# A nanobody against the excisionase of Vagococcus fluvialis

The surface this nanobody covered on the *Vagococcus fluvialis* excisionase was mostly helical: a hydrophobic strip near the C terminus, bordered by lysines and arginines. All structures and binding outcomes described here were computed, and none was measured.

Target sequence: MGVRPWLSKEDFMKKYAKSESKYNSRITELREHPDFRKAYISPSNKEVWIIEEIYKNFLIWKASQRFKK

Starting nanobody: QVQLQESGGGLVQAGGSLRLSCAASGNTFGILVMGWYRQAPGKEREFVAGITINGITDYADSVKGRFTISRDNAKNTVYLQMNSLKPEDTAVYYCAVVRAPDGYPGDFDDYWGQGTQVTVSS

Structure prediction before any mutation:
Amino acid sequence: MGVRPWLSKEDFMKKYAKSESKYNSRITELREHPDFRKAYISPSNKEVWIIEEIYKNFLIWKASQRFKK
Amino acid sequence: QVQLQESGGGLVQAGGSLRLSCAASGNTFGILVMGWYRQAPGKEREFVAGITINGITDYADSVKGRFTISRDNAKNTVYLQMNSLKPEDTAVYYCAVVRAPDGYPGDFDDYWGQGTQVTVSS
């Protein structure tokens, strides 16, 4: 299997955040979580990458919290 | 839209067993969590058991050790094996799922089945 894909901000938005407002909200939420924040990689102000597999696991976790309340 | 069909409910004597099934159909892409709630007459609906797509399970304290949840991701089906049943397990059991966002409204969508009656006689 190849290297796990890292998404650019643009590619992340195509899949997970249809607006800048949703993107900012979802990234803020991700970065606040101690176990999943490592999905967000920003080497500079102009370069952002999101590790998609970790973000997917964050979504699974969120869904499980919602399922219980 | 996701449609959920429960089966396996019925009448059983205390100490007996039942196995519930819930099959999801329709737009099942992105289902992350499946599980079961129950509601007895005059009571609020309560969580029973849940299972994530990657196999992590959780149970209400009242059913731990007696109930086992499992899922078949290829069939989008969740199962609840209920052993050592007690009269207080009598309730309508509801299947529930949580789907991830994929261009539909909101962050997550929740879907519920119609429910299946479980009656445990003493």

Residues are numbered sequentially along each chain, without an antibody numbering scheme. In the starting model, the binder's three CDR loops and framework residues Y37 and F47 gathered around the target helix from L59 to K68, while CDR3 also reached target R26. Each variant was made from the best design so far, called the template.

## CDR3 and the C-terminal helix

The first variant was P105H+D107E, both in CDR3. Binder P105 had no steady target contact, while D107 formed a salt bridge with target R26. The predicted interface was about as good as the template's, so the template stayed. H105 lay against target K15, Y16 and K18 and made hydrogen bonds with K15 and R26, while E107 paired with K22. These extra contacts brought no evident net benefit.

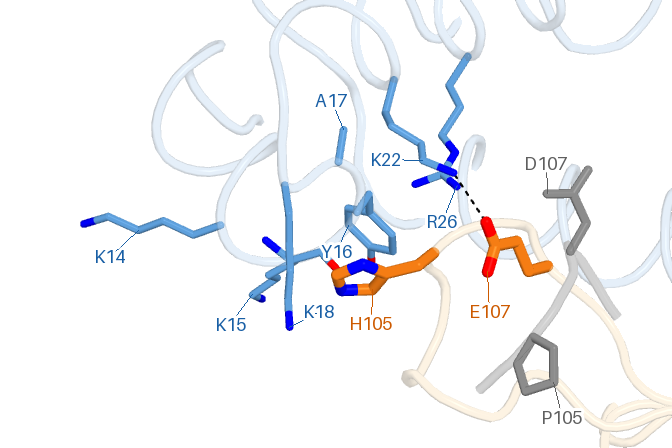
P105H+D107E near target K14 to K18, K22 and R26, with old side chains in gray, new ones in orange and target residues in blue. These views use one predicted model apiece and draw its polar contacts as dashes; the description keeps to bonds found in a majority of the models.

V33E+F108D changed CDR1 V33, which touched target A63, S64 and F67, and CDR3 F108, which rested on K62, A63 and R66. Judged against the template, the pair conferred greatly diminished predicted binding. The variant could not be placed reliably. Burying carboxylates at hydrophobic contacts was probably costly, though the blame could not be divided.

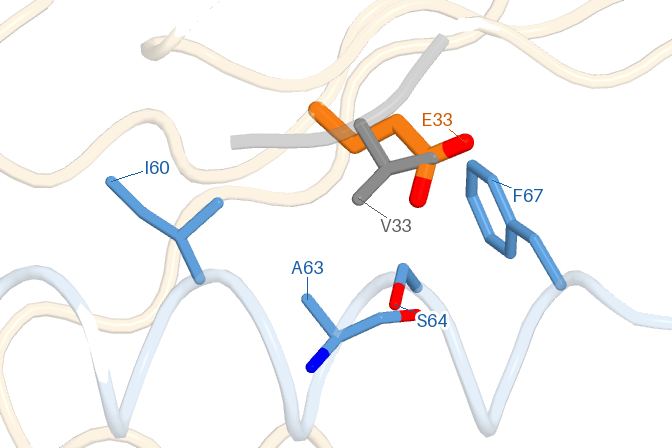
V33E beside target I60, A63, S64 and F67.

F108E alone replaced the ring lying across target K62, A63 and R66. Here the replacement lowered predicted binding, and no dependable pose emerged. An acid might seem suited to lysine and arginine neighbors, but their long aliphatic stems, together with A63, probably offered a better seat for a ring.

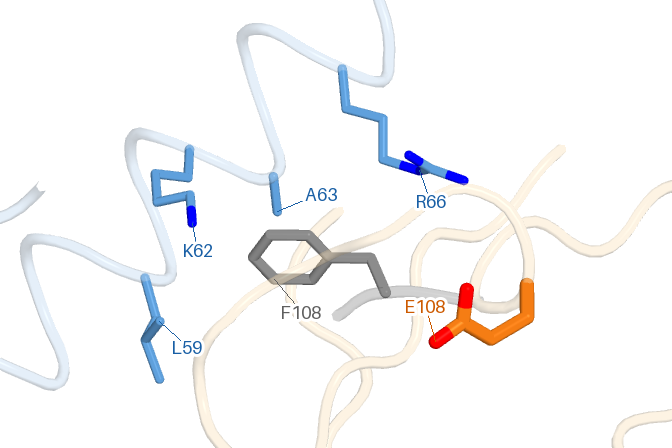
F108E overlaid on the template's pose, with target L59, K62, A63 and R66.

## The tip of CDR3

P105H was next made alone, at the binder proline that lacked a steady partner. With it, the modelled association seemed to hold. The histidine touched target K18, and neighboring binder Y104 settled against Y16 and L59, apparently too little to matter on this template.

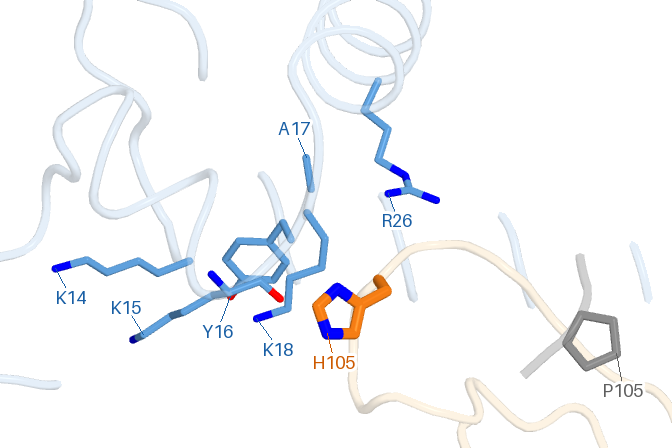
P105H with target K14 to K18 and R26.

Y104H exchanged a binder tyrosine that had no consistent target contact in the template. It left predicted affinity about as it was. The histidine only grazed target Y16 and R26, so one loosely engaged ring seemed to have replaced another.

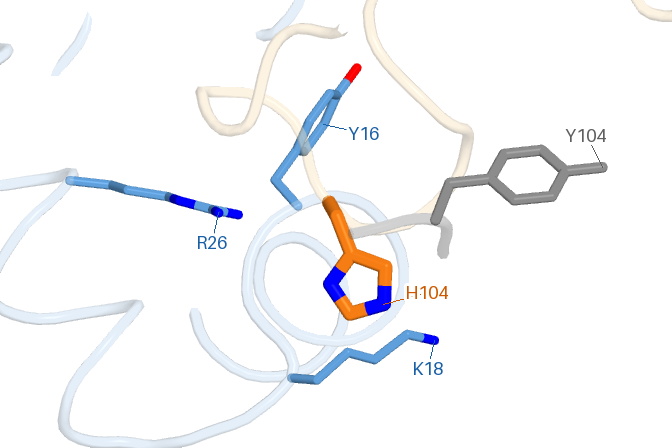
Y104H near target Y16, K18 and R26.

G103D put an acid where the binder's glycine just brushed target K18. The computed interface was likely equal to the template's. The aspartate only skimmed K15 and K18 and formed no salt bridge, suggesting that nearby opposite charges were not enough.

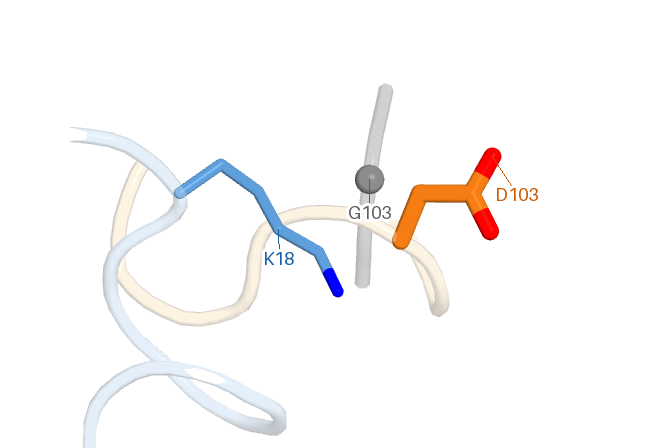
G103D next to target K18.

## Around the hydrophobic strip

N54F+G106R altered CDR2 N54, which leaned on target I60, and CDR3 G106, which lightly touched R26. Compared with the template, the pair conferred much weaker predicted binding. No trustworthy pose was obtained. Crowding at I60 or repulsion between the new arginine and R26 could each have contributed.

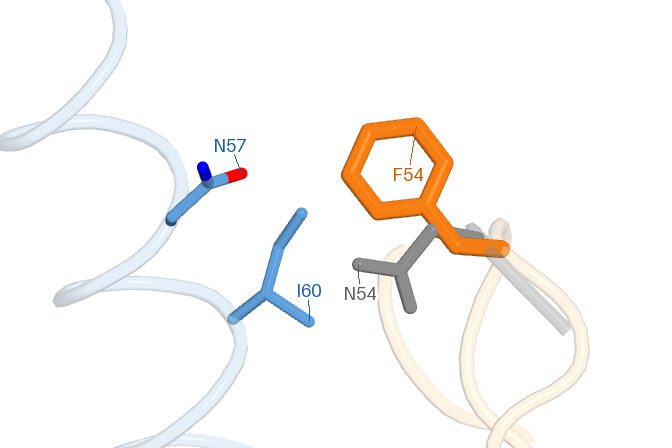
N54F beside target N57 and I60.

V98F+G103R enlarged two CDR3 residues: V98, seated against target A63 and F67, and G103, at the edge of K18. Here predicted binding fell sharply, and the complex could not be modelled with confidence. The phenylalanine may have overfilled the valine's space, and the arginine may have been unwelcome near target lysines.

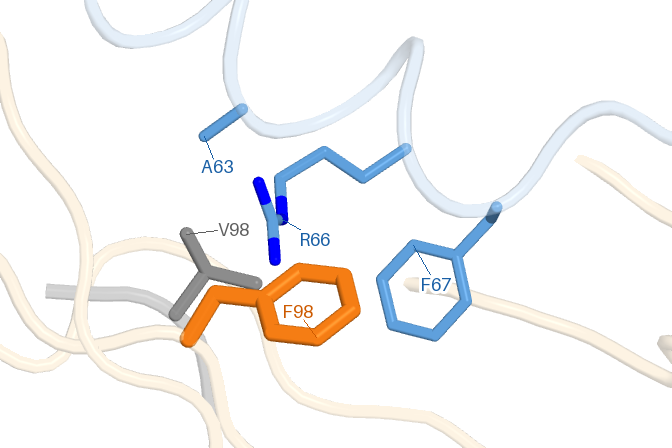
V98F with target A63, R66 and F67.

L32A shortened the CDR1 leucine that spanned target L59, I60 and A63. With this replacement, the predicted association seemed to deteriorate. There was no reliable pose to inspect, but a methyl group would be unlikely to cover the same hydrophobic patch.

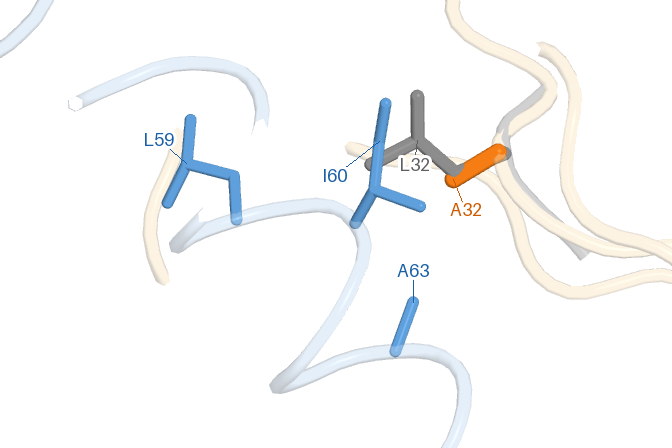
L32A facing target L59, I60 and A63.

T52R lengthened a CDR2 residue that rested on target I60. It left expected affinity essentially unchanged, and the starting design remained the template. The arginine kept I60 and reached S64, but its charge came close to target K68, perhaps cancelling the added packing.

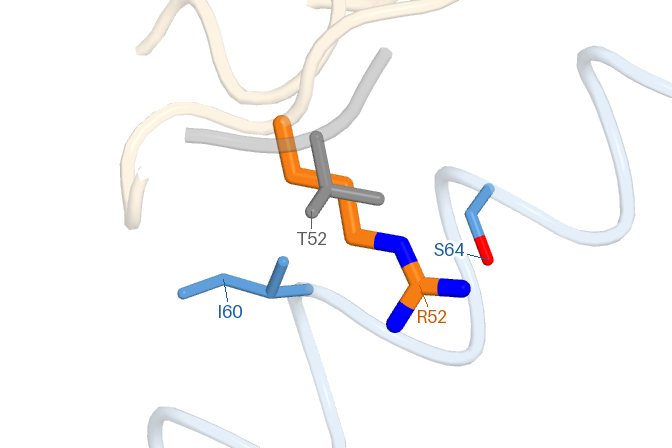
T52R with target I60 and S64.

A100L enlarged a CDR3 alanine that had no steady contact with the target. The predicted interface was far better than the template's, and this variant became the new template. The leucine sat against target L59, and binder Y104 now engaged Y16 and R26. Binder D107 lost its salt bridge to R26, and D58 its packing against K68. Covering L59 and steadying the adjoining loop probably outweighed those losses.

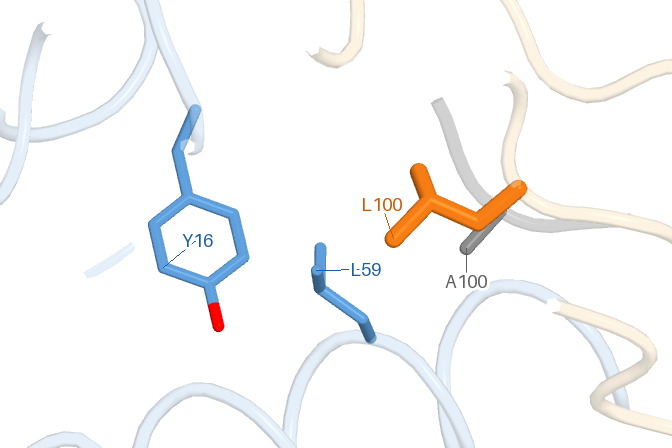
A100L near target Y16 and L59.

## CDR3, CDR2 and the basic rim

On the template carrying A100L, G106M replaced a binder glycine whose backbone now hydrogen-bonded to target R26. Judged against that template, it conferred greatly diminished predicted binding. The methionine lay against R26, but the hydrogen bond was gone, and binder Y104 lost its hold on Y16 and R26. Having no side chain here probably let the loop approach closely.

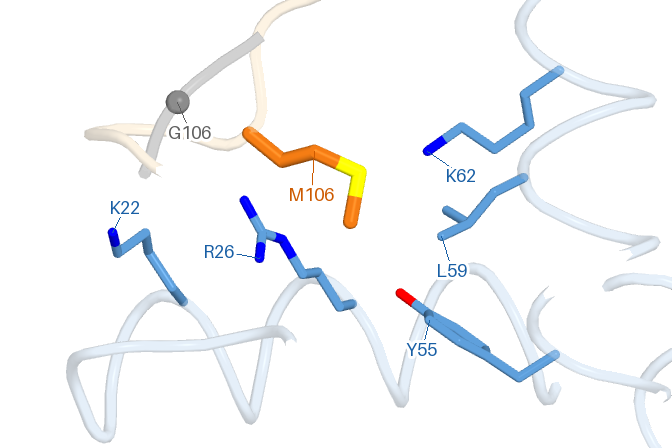
G106M among target K22, R26, Y55, L59 and K62.

G103A+D110E changed binder G103, which skimmed target K15 to K18, and D110, which formed a salt bridge with R66. Here the pair lowered computed binding steeply. The glutamate kept the bridge, but A103 had no steady contact, and binder Y104 again left Y16 and R26. A shifted loop was a plausible cause, although neither replacement was tested alone.

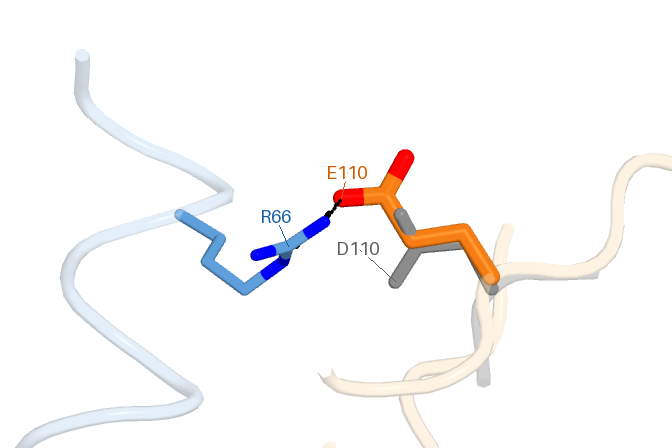
D110E beside target R66.

V98A+P105T trimmed the binder valine against target A63 and F67 and replaced the proline that now grazed K18, K22 and R26. With both, the modelled association seemed to deteriorate badly. A98 scarcely reached the valine's partners, and T105 remained peripheral. Binder G106 lost its hydrogen bond to R26, and D107 a salt bridge it had formed with R66. Looser helix packing and a disturbed loop may both have mattered.

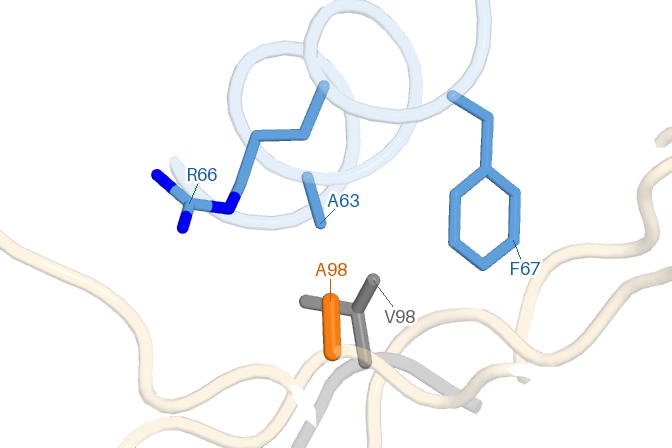
V98A with target A63, R66 and F67.

V98Y changed only that valine, at its seat on target A63 and F67. It greatly weakened predicted affinity and left no dependable pose. Together with the variants containing phenylalanine and alanine, this suggested a space sized for valine, although only tyrosine was tested in isolation.

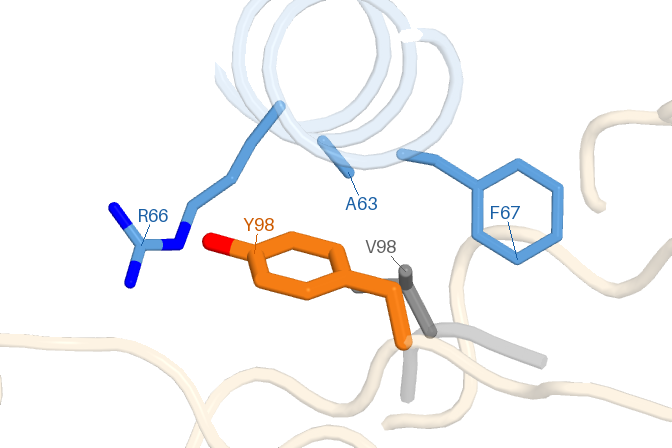
V98Y facing target A63, R66 and F67.

I53T+Y104L altered CDR2 I53, which touched target I60, and CDR3 Y104, which in this template lay against Y16, R26 and L59 and hydrogen-bonded to K62. The predicted interface was far worse than the template's, and the binder's placement was uncertain. Threonine offered less hydrophobic surface, and leucine lacked both ring and hydroxyl, so either could have been responsible.

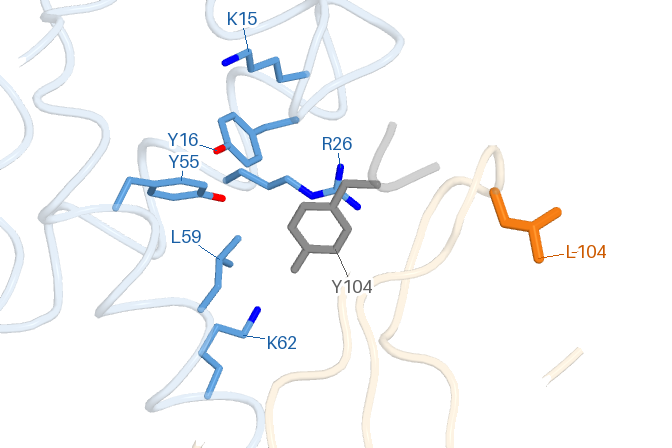
Y104L overlaid on the template's pose, with target residues including Y16, R26, L59 and K62.

T57P+P105H changed CDR2 T57, which had no steady target contact, and CDR3 P105, still only brushing K18, K22 and R26. Judged against the template, the pair conferred improved predicted binding, and both replacements were carried forward. H105 nestled against target K14, K15, Y16 and K18, hydrogen-bonded to the backbone of K14, K15 and A17, and used its own backbone to bond to R26. Binder D107 traded R66 for K22 and R26, while Y104 gave up its packing on R26 and its bond to K62.

P57 made no steady contact, so the histidine offered the more visible explanation, perhaps because L100 had positioned the loop for it. However, P105H alone had been neutral on the starting design, and a contribution from proline stiffening CDR2 could not be excluded.

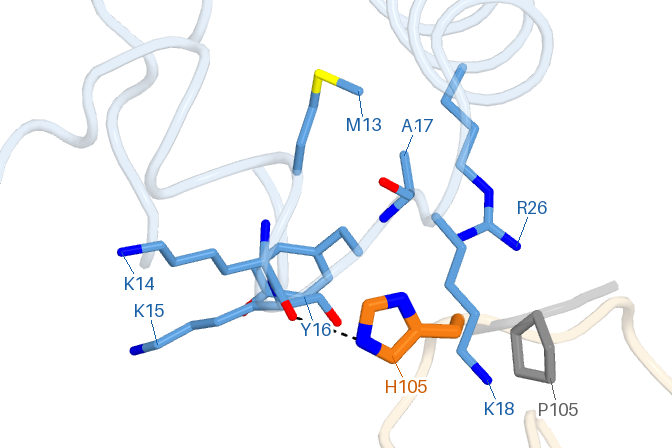
P105H beside target M13 to K18 and R26.

D58N+H105L was made on this new template. CDR2 D58 formed a salt bridge with target K68, and binder H105 held the segment from K14 to K18. Here predicted binding dropped far below the template's. N58 hardly reached K68, while L105 kept much of the packing and the bond to R26 but lost the hydrogen bonds to the target backbone. Losing either set of polar contacts could have explained the result.

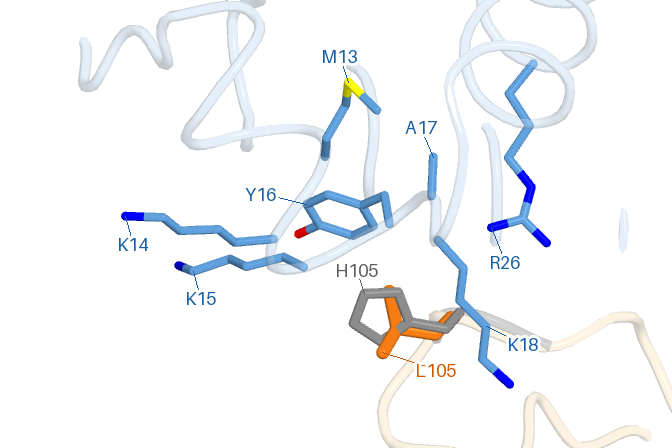
H105L with target M13 to K18 and R26.

## The interface as a whole

The best design carried T57P+A100L+P105H. Its predicted binding was far better than that of the starting nanobody, and its interface was modelled with moderate confidence.

Final sequence: QVQLQESGGGLVQAGGSLRLSCAASGNTFGILVMGWYRQAPGKEREFVAGITINGIPDYADSVKGRFTISRDNAKNTVYLQMNSLKPEDTAVYYCAVVRLPDGYHGDFDDYWGQGTQVTVSS

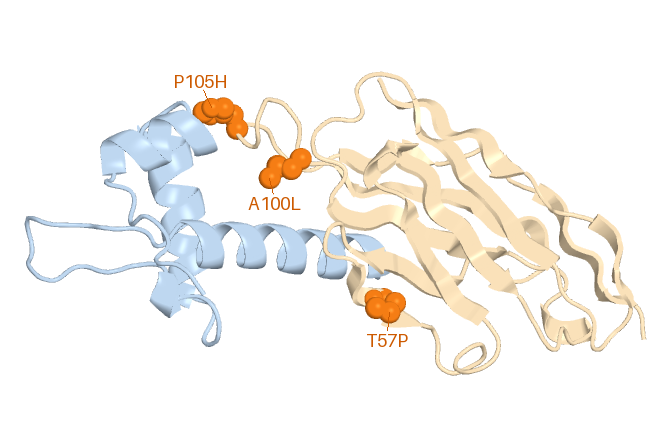
The whole complex, with the target in pale blue, the binder in pale orange and the side chains from T57P+A100L+P105H as orange spheres.

The predictions favored close hydrophobic coverage of target L59, I60, A63 and F67. On the binder, that meant leucine at 32, a compact valine at 98, a ring at 108 and leucine at 100, the only single replacement to improve predicted binding. Binder V33 and I53 also lined this surface but were changed only in pairs, and Y37 and F47 were never varied.

Along the basic rim, the predictions favored a CDR3 that lay close enough to make hydrogen bonds: tyrosine at 104 against target Y16, glycine at 106 beside R26 and, in the company of L100 and P57, histidine at 105 against the target backbone. Binder aspartates 58, 107 and 110 supplied salt bridges, though their separate worth was not established.

The models argued against acids at the hydrophobic contacts, an aromatic ring at binder position 98, a shortened side chain at 32 and bulk at 106. Even on this positively charged surface, no added acid improved predicted binding, and a close fit appeared to matter more than extra charge.